User: The target is a four helix bundle protein from Candidatus Bathyarchaeota archaeon, and the chain shown may be only one domain of it. The binder is an 88-residue minibinder. Here are the two sequences.
Target: MKESEILIKAFKLEAQRKPYERIFIGFKTYTYKEFASLLDNHQKLDKETKKLIQSFLNQALKMFRENEEFRNRMKMLAGVK
Starting binder: MNKYIKELKDGYEESGARYADKFMGIADKLDEEVKKVDLTNDDEMEYIKQFVIDLIKEYVIKEDPENAHFPAFAFYLNVVIVLEKIRN

Backbone model:
Amino acid sequence: MKESEILIKAFKLEAQRKPYERIFIGFKTYTYKEFASLLDNHQKLDKETKKLIQSFLNQALKMFRENEEFRNRMKMLAGVK
Amino acid sequence: MNKYIKELKDGYEESGARYADKFMGIADKLDEEVKKVDLTNDDEMEYIKQFVIDLIKEYVIKEDPENAHFPAFAFYLNVVIVLEKIRN
Repeated sequence: MKESEILIKAFKLEAQRKPYERIFIGFKTYTYKEFASLLDNHQKLDKETKKLIQSFLNQALKMFRENEEFRNRMKMLAGVK
Repeated sequence: MNKYIKELKDGYEESGARYADKFMGIADKLDEEVKKVDLTNDDEMEYIKQFVIDLIKEYVIKEDPENAHFPAFAFYLNVVIVLEKIRN
């Protein structure tokens, strides 16, 4: 499974457990459920939202590669070894 | 206080996001630290980014490692946006 797929799966599974918890991303407040929906459909979003999602994934990939604790937590949330 | 950092703090205060009080405290420390650097210098930009990462680990991740990783990452992304606005 690609690193980006692990990250998206981890977020979506968190969104199932706490769908209405709020998170502040890109100067906007979302529920986890709302942001997970954007991650699933980001290729069809408007330009500004697509750019935010791409920036979110790029920065998360950097942290996944550089931070063992973050990487291990994301793998656990996604249900991979 | 820098206007973009104030905007970040005000956003967290209004958001209802978990750990907002801790992120607002980190934003205060960021405001003081950015006064000491030149963000147009890439090494000093990376220093400031690492400064924030270390505070997130100490004050947020360490206290709630089970739940804080996505909120912490979202805060870091917001900080990167702020730093780019200040640099420009």
Where does the binder sit, and how far can I trust the answers?

Expert: In the predicted complex, the binder lies against a largely greasy patch of the target. Part of that patch comes from target helices, with A10, F11, F56, A60, F70 and M74. Part comes from a strand carrying I23, F24 and I25, and the loop after it adds G26 and F27. Charged target residues sit around this patch, including K18, E21, E69 and R73.

Two binder helices do most of the work. On helix 1, E7 and L8 lie against the target's F27, while Y12 and S15 lie against F24. On helix 4, H69, F70, F73, A74, L77, N78, I81 and V82 run across the rest of the site. Between them, the binder's R18 forms a salt bridge with the target's E21.

As for trust, every structure and every verdict here comes from a prediction model; nothing has been measured in a lab. Whether any of these designs really binds is unknown.

User: Start with S15Q, on helix 1. S15 is a small polar residue resting on the target's F24. I need a binder at least as good as the parent sequence. Does this variant clear that bar?

Expert: Yes, it is predicted to match it, no more, so the parent sequence stays as it is. Q15 still touches F24 and also reaches T29, and its backbone hydrogen-bonds to R22. The longer side chain finds more to touch, but that probably adds little because the new contacts lie at the edge of the site.

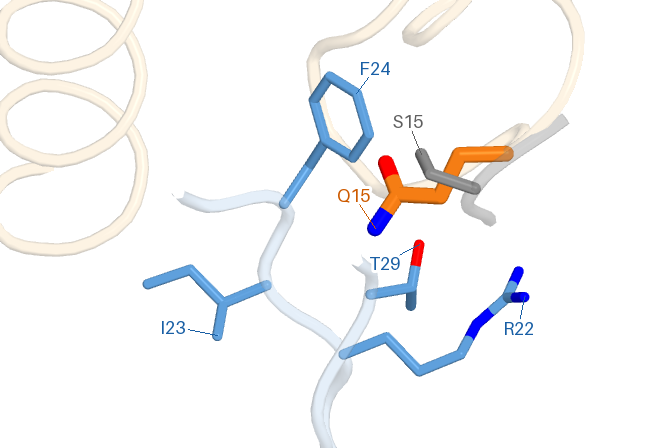
Close-up of S15Q with target residues R22, I23, F24 and T29; the old side chain is gray, the new one orange and the target blue. These views use one predicted model apiece and draw its polar contacts as dashes; some don't hold up in repeat predictions, and the text doesn't count them.

User: Next is N78E, on helix 4. The N78 side chain hydrogen-bonds to the target's backbone at F24 and G26. How would this change alter the interaction?

Expert: It likely wouldn't, according to the prediction, and the parent sequence is kept. E78 holds the hydrogen bond to the backbone of G26, loses the one at F24, and lies against I25, G26 and F27. The longer side chain may make up in contact what it gives up in hydrogen bonding.

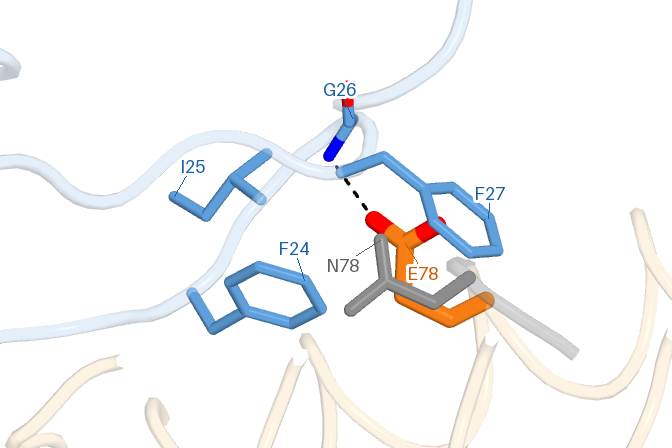
Close-up of N78E with target residues F24, I25, G26 and F27.

User: Now Y76G, also on helix 4. Y76 has only a marginal contact with the target's Q59. In what direction, if any, would this move binding?

Expert: Downward, by prediction, and plainly so. The change is not kept. G76 has no lasting contact with the target, but so little was there before that the direct contacts don't explain the loss. Removing a large aromatic side chain may unsettle its neighbours: in the model, H69 no longer touches the target's E69, and L77 no longer touches S55.

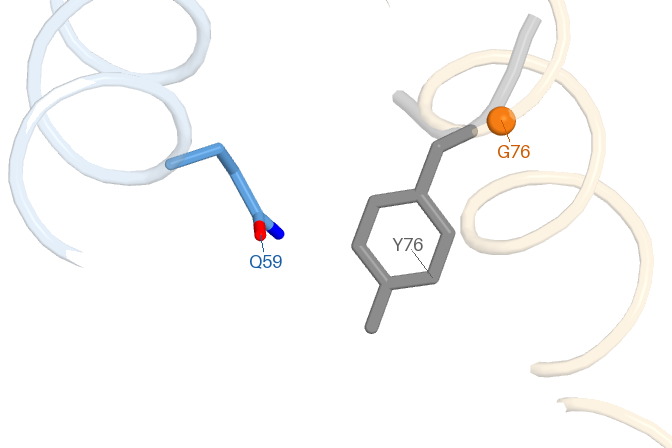
Close-up of Y76G with target residue Q59.

User: Take Y12W, on helix 1, where Y12 lies against the target's F24. Would you rate it positive, negative or null for affinity?

Expert: Null, most likely, so the parent sequence doesn't move. W12 covers the same F24 that the tyrosine did. One large aromatic replaces another, which probably explains the tie. Small contacts appear nearby, with S15 meeting T29 and A17 meeting R22, but they bring no predicted gain.

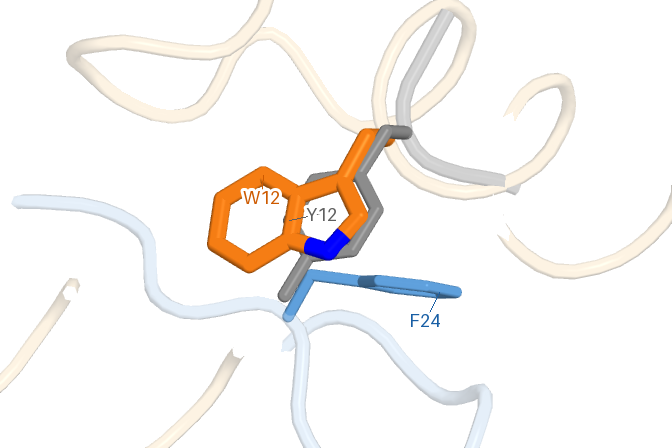
Close-up of Y12W with target residue F24.

User: Back to position 15 with S15W. The serine touches only F24. Pick the right word for this variant's predicted binding: stronger or weaker?

Expert: Neither; the two come out about equal, and the serine stays in the parent sequence. W15 covers F24 and extends to R22. That is a much bigger side chain for no predicted benefit, which suggests that extra bulk has little to fill here.

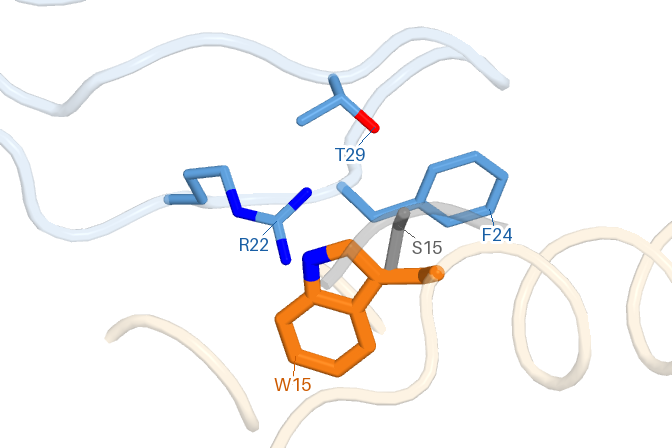
Close-up of S15W with target residues R22, F24 and T29.

User: And S15K, which puts a positive charge at the same spot beside F24. Is it an upgrade?

Expert: No, more of a sidegrade in the prediction, and it isn't carried forward. K15 still rests on F24, but its charge gains no salt bridge, which may be why nothing improves. Around it, F73 picks up the target's F70 and L77 picks up I25, while I81 lets go of F27.

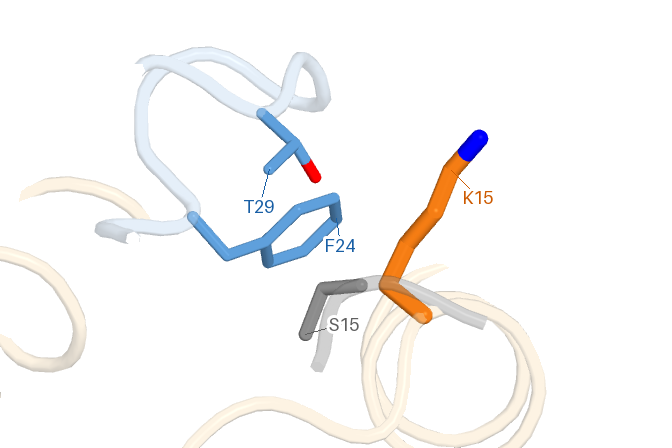
Close-up of S15K with target residues F24 and T29.

User: Let's move to H69K, at the start of helix 4. H69 sits against the target's E69, F70 and R73. Does the lysine variant at least match the parent sequence?

Expert: No, it is predicted to fall short, and the histidine stays. K69 keeps contact with R73 alone, losing E69 and F70. Lysine and arginine are both positively charged, so the one neighbour it keeps is probably an unfavourable one.

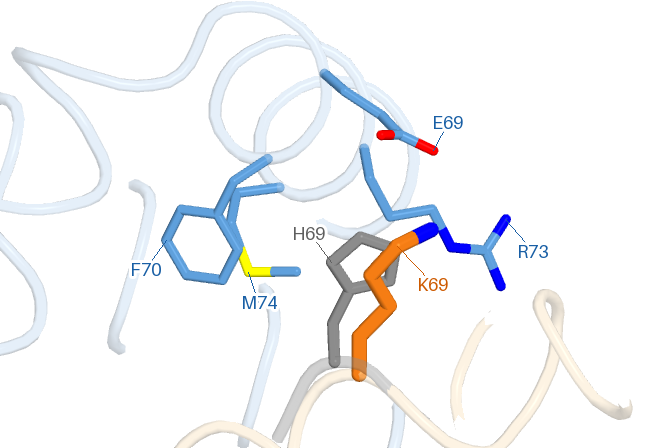
Close-up of H69K with target residues E69, F70, R73 and M74.

User: What about H69W at that position? The histidine's contacts are again E69, F70 and R73. How would this change affect the interaction?

Expert: It would strengthen it, by prediction, and W69 enters the parent sequence. The tryptophan touches the same three target residues, so the list of direct contacts doesn't account for the gain. A less polar side chain may simply suit this spot better. Elsewhere, F73 now reaches the target's F70, and N67 hydrogen-bonds to K18.

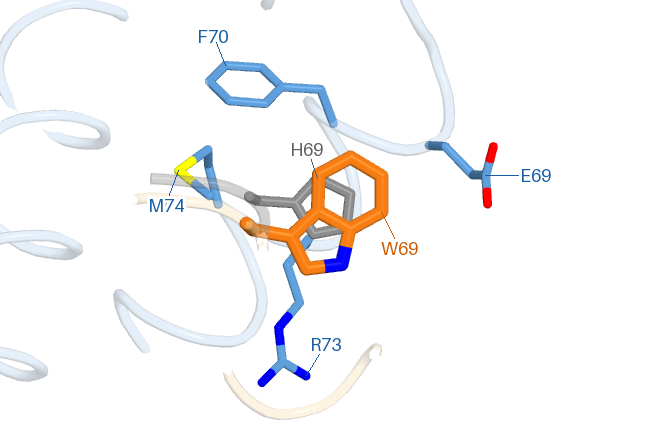
Close-up of H69W with target residues E69, F70, R73 and M74.

User: With W69 in place, consider its neighbour: F70Y. F70 is buried among the target's A10, F11, E14, M74 and L77. In what direction would the added hydroxyl move binding?

Expert: Downward, and by a large margin in the prediction. F70 is kept. The Y70 side chain does form hydrogen bonds to the target's backbone at L7 and F11, and it touches F11, F56 and M74. But it loses A10, E14 and L77. Burying a polar hydroxyl in such a greasy pocket probably costs more than those hydrogen bonds return.

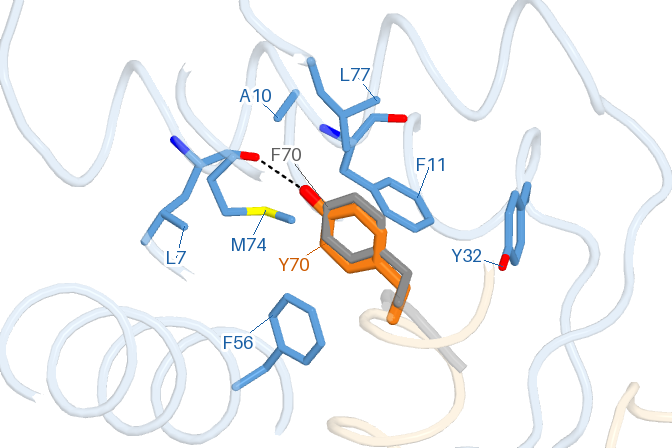
Close-up of F70Y with target residues L7, A10, F11, Y32, F56, M74 and L77.

User: Now W69A, which cuts the new tryptophan back to a methyl group. W69 touches E69, F70 and R73. Positive, negative or null?

Expert: Null, most likely, so W69 stays in the parent sequence. A69 touches only R73, yet the prediction holds level. That is a useful check on the earlier gain: it can't rest simply on the tryptophan's size. Both side chains are uncharged and less polar than histidine, which may be what counts here.

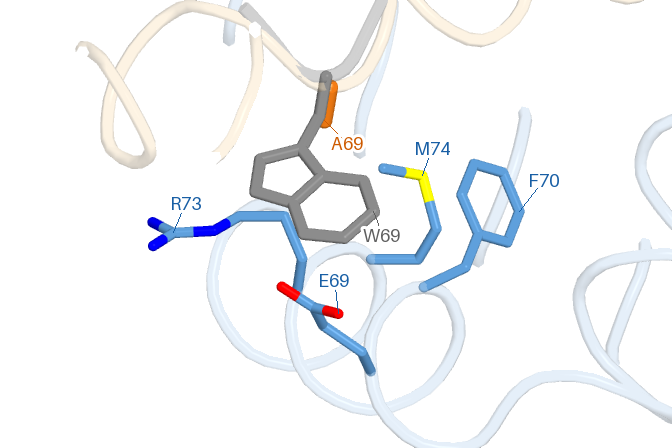
Close-up of W69A with target residues E69, F70, R73 and M74.

User: Then A74G, in the middle of helix 4. A74 nestles against the target's I23 and I25. Is the variant's predicted binding stronger or weaker?

Expert: Weaker, plainly, and the alanine is retained. G74 has only faint contact with F24, I25 and F56. The methyl group is small, but it touches two isoleucines, and losing that greasy contact probably hurts. Y12 gains a side-chain hydrogen bond to the backbone of F24, which doesn't rescue the design.

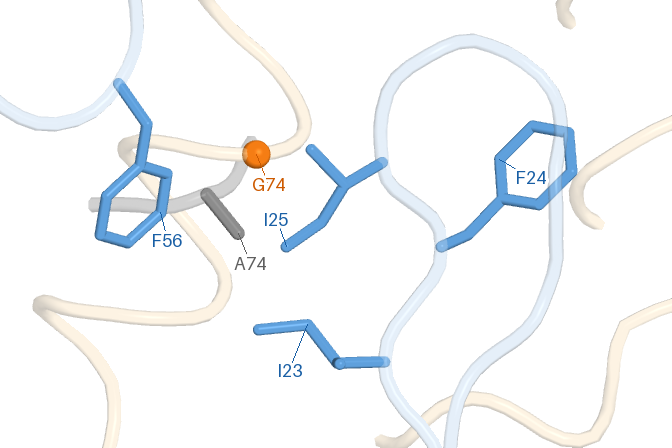
Close-up of A74G with target residues I23, F24, I25 and F56.

User: One turn further along is L77F. In the parent sequence, L77 touches the target's F56 and Q59. Is this change an upgrade?

Expert: Yes, a predicted upgrade, and F77 joins W69 in the parent sequence. The phenylalanine keeps F56 and Q59 and adds I25, L52 and S55. Its larger aromatic side chain probably covers more of this mostly greasy surface. A74 gives up its contact with I25, which F77 now touches instead.

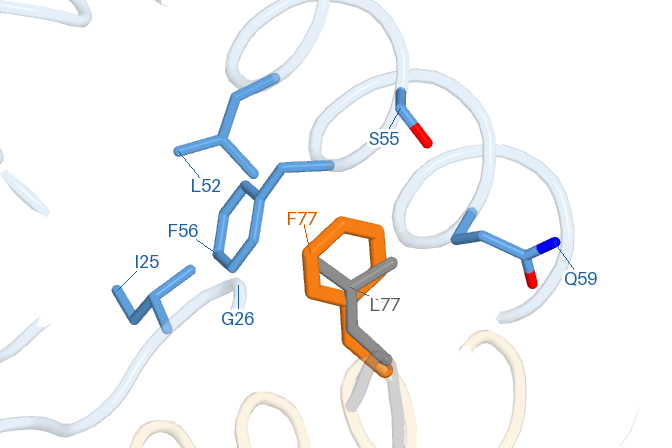
Close-up of L77F with target residues I25, G26, L52, S55, F56 and Q59.

User: Try F73Y, then. F73 lies against the target's F56, Q59, A60 and F70. Does the tyrosine variant do at least as well as the parent sequence?

Expert: Yes, it is expected to match it, without passing it, so F73 remains. Y73 keeps all four contacts, and its side chain adds hydrogen bonds to the backbone of F56 and A60. Those bonds may do no more than repay the cost of burying a polar group.

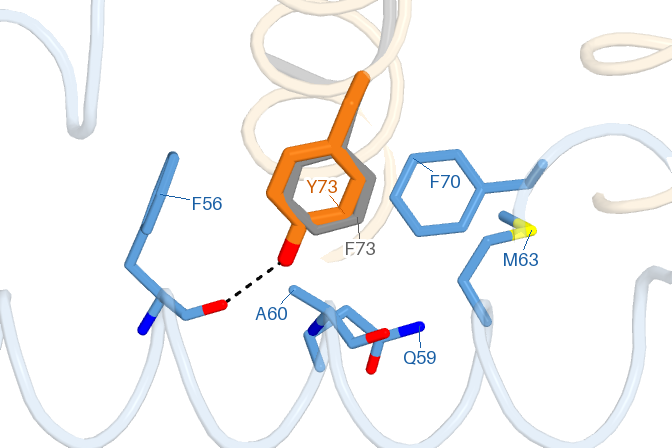
Close-up of F73Y with target residues F56, Q59, A60, M63 and F70.

User: Position 15 again, with S15T. The serine still has F24 as its only contact. How would this change alter the interaction?

Expert: It likely wouldn't, in the model's view, and the serine stays. T15 touches F24 and T29. The added methyl group is a small change, and its extra contact is probably worth too little to show.

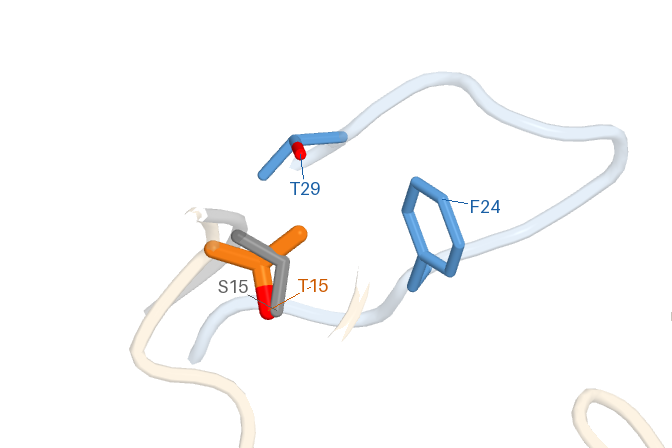
Close-up of S15T with target residues F24 and T29.

User: And N78A? This removes the side chain that hydrogen-bonds to the backbone of F24 and G26. Which way does binding move?

Expert: No direction; it is predicted to stay put, and N78 is kept. A78 has only slight contact with F27, and both hydrogen bonds are gone. They may contribute little overall, since a polar side chain must also give up water to make them. F77 picks up G26 in the new model.

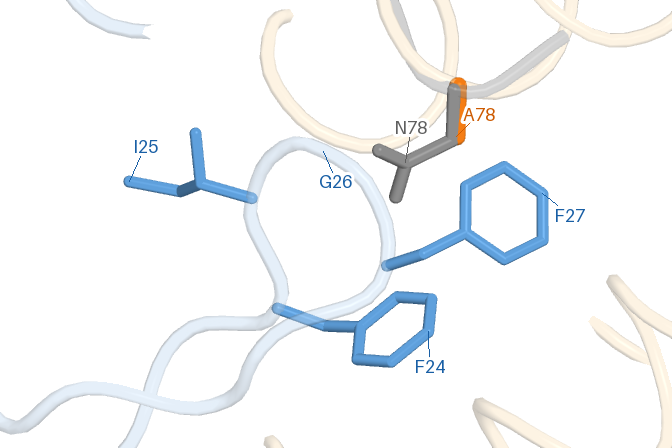
Close-up of N78A with target residues F24, I25, G26 and F27.

User: Next, N67D, in the loop before helix 4. The N67 side chain hydrogen-bonds to the target's R17, and its backbone to K18. How do you rate a negative charge there?

Expert: Null, most likely, leaving the parent sequence unchanged. D67 forms salt bridges with both R17 and K18 and keeps the backbone hydrogen bond to K18. The charges match well, but the asparagine already held both residues, so the swap may gain little.

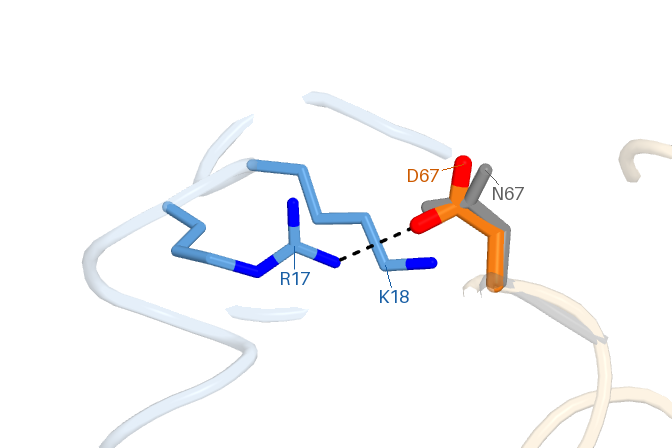
Close-up of N67D with target residues R17 and K18.

User: Finally for this round, E46A on helix 3. E46 comes only loosely near the target's K62. Stronger or weaker?

Expert: Neither; the prediction calls it about equal, and E46 is kept. A46 has no lasting contact with the target. The glutamate's opposite charge was probably too loosely placed beside K62 to matter much.

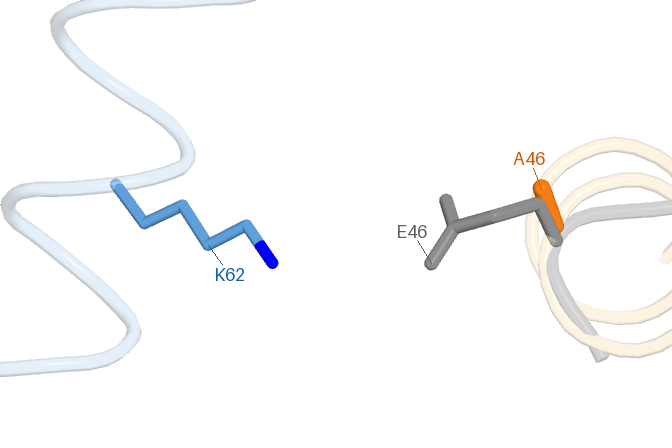
Close-up of E46A with target residue K62.

User: So which design comes out best overall, and what does it look like?

Expert: The best is the starting binder with two changes, H69W and L77F. It is predicted to be far better than the start, and its modelled interface is a confident one.
Final binder: MNKYIKELKDGYEESGARYADKFMGIADKLDEEVKKVDLTNDDEMEYIKQFVIDLIKEYVIKEDPENAWFPAFAFYFNVVIVLEKIRN

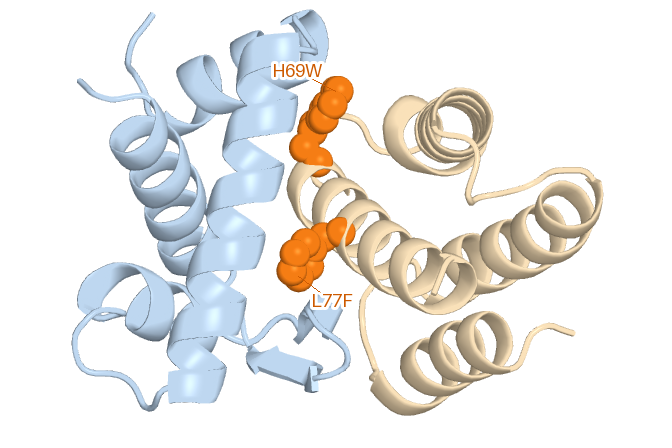
The whole final complex, with the target pale blue, the binder pale orange and the side chains that differ from the start as orange spheres.

User: What does this target want from a binder, then?

Expert: The predictions favor a greasy, well-fitted helix 4. Position 70 wants phenylalanine, buried among the target's A10, F11, M74 and L77; a hydroxyl there is the costliest change tried. Position 77 favors phenylalanine over leucine, as it spreads across I25, L52, S55, F56 and Q59. Position 73 wants an aromatic, and either phenylalanine or tyrosine serves. Position 74 wants at least alanine's methyl group against I23.

At position 69, tryptophan beats histidine and alanine equals tryptophan, while lysine, next to the target's R73, falls behind histidine. So the advice is to avoid positive charge there, not to insist on bulk.

Glycine does badly at both helix 4 positions where it was tried, 74 and 76, though the reason at 76 is unclear. Other positions are forgiving. At 15, glutamine, tryptophan, lysine and threonine all match serine. Tyrosine and tryptophan are equal at 12, and changes at 46, 67 and 78 make no clear difference, even when they add salt bridges or remove hydrogen bonds.

Some contacts were never tested by a change, such as L8, I81 and V82 against the target's F27, and R18 with E21. They look sensible, greasy against greasy and positive against negative, but their worth remains an assumption.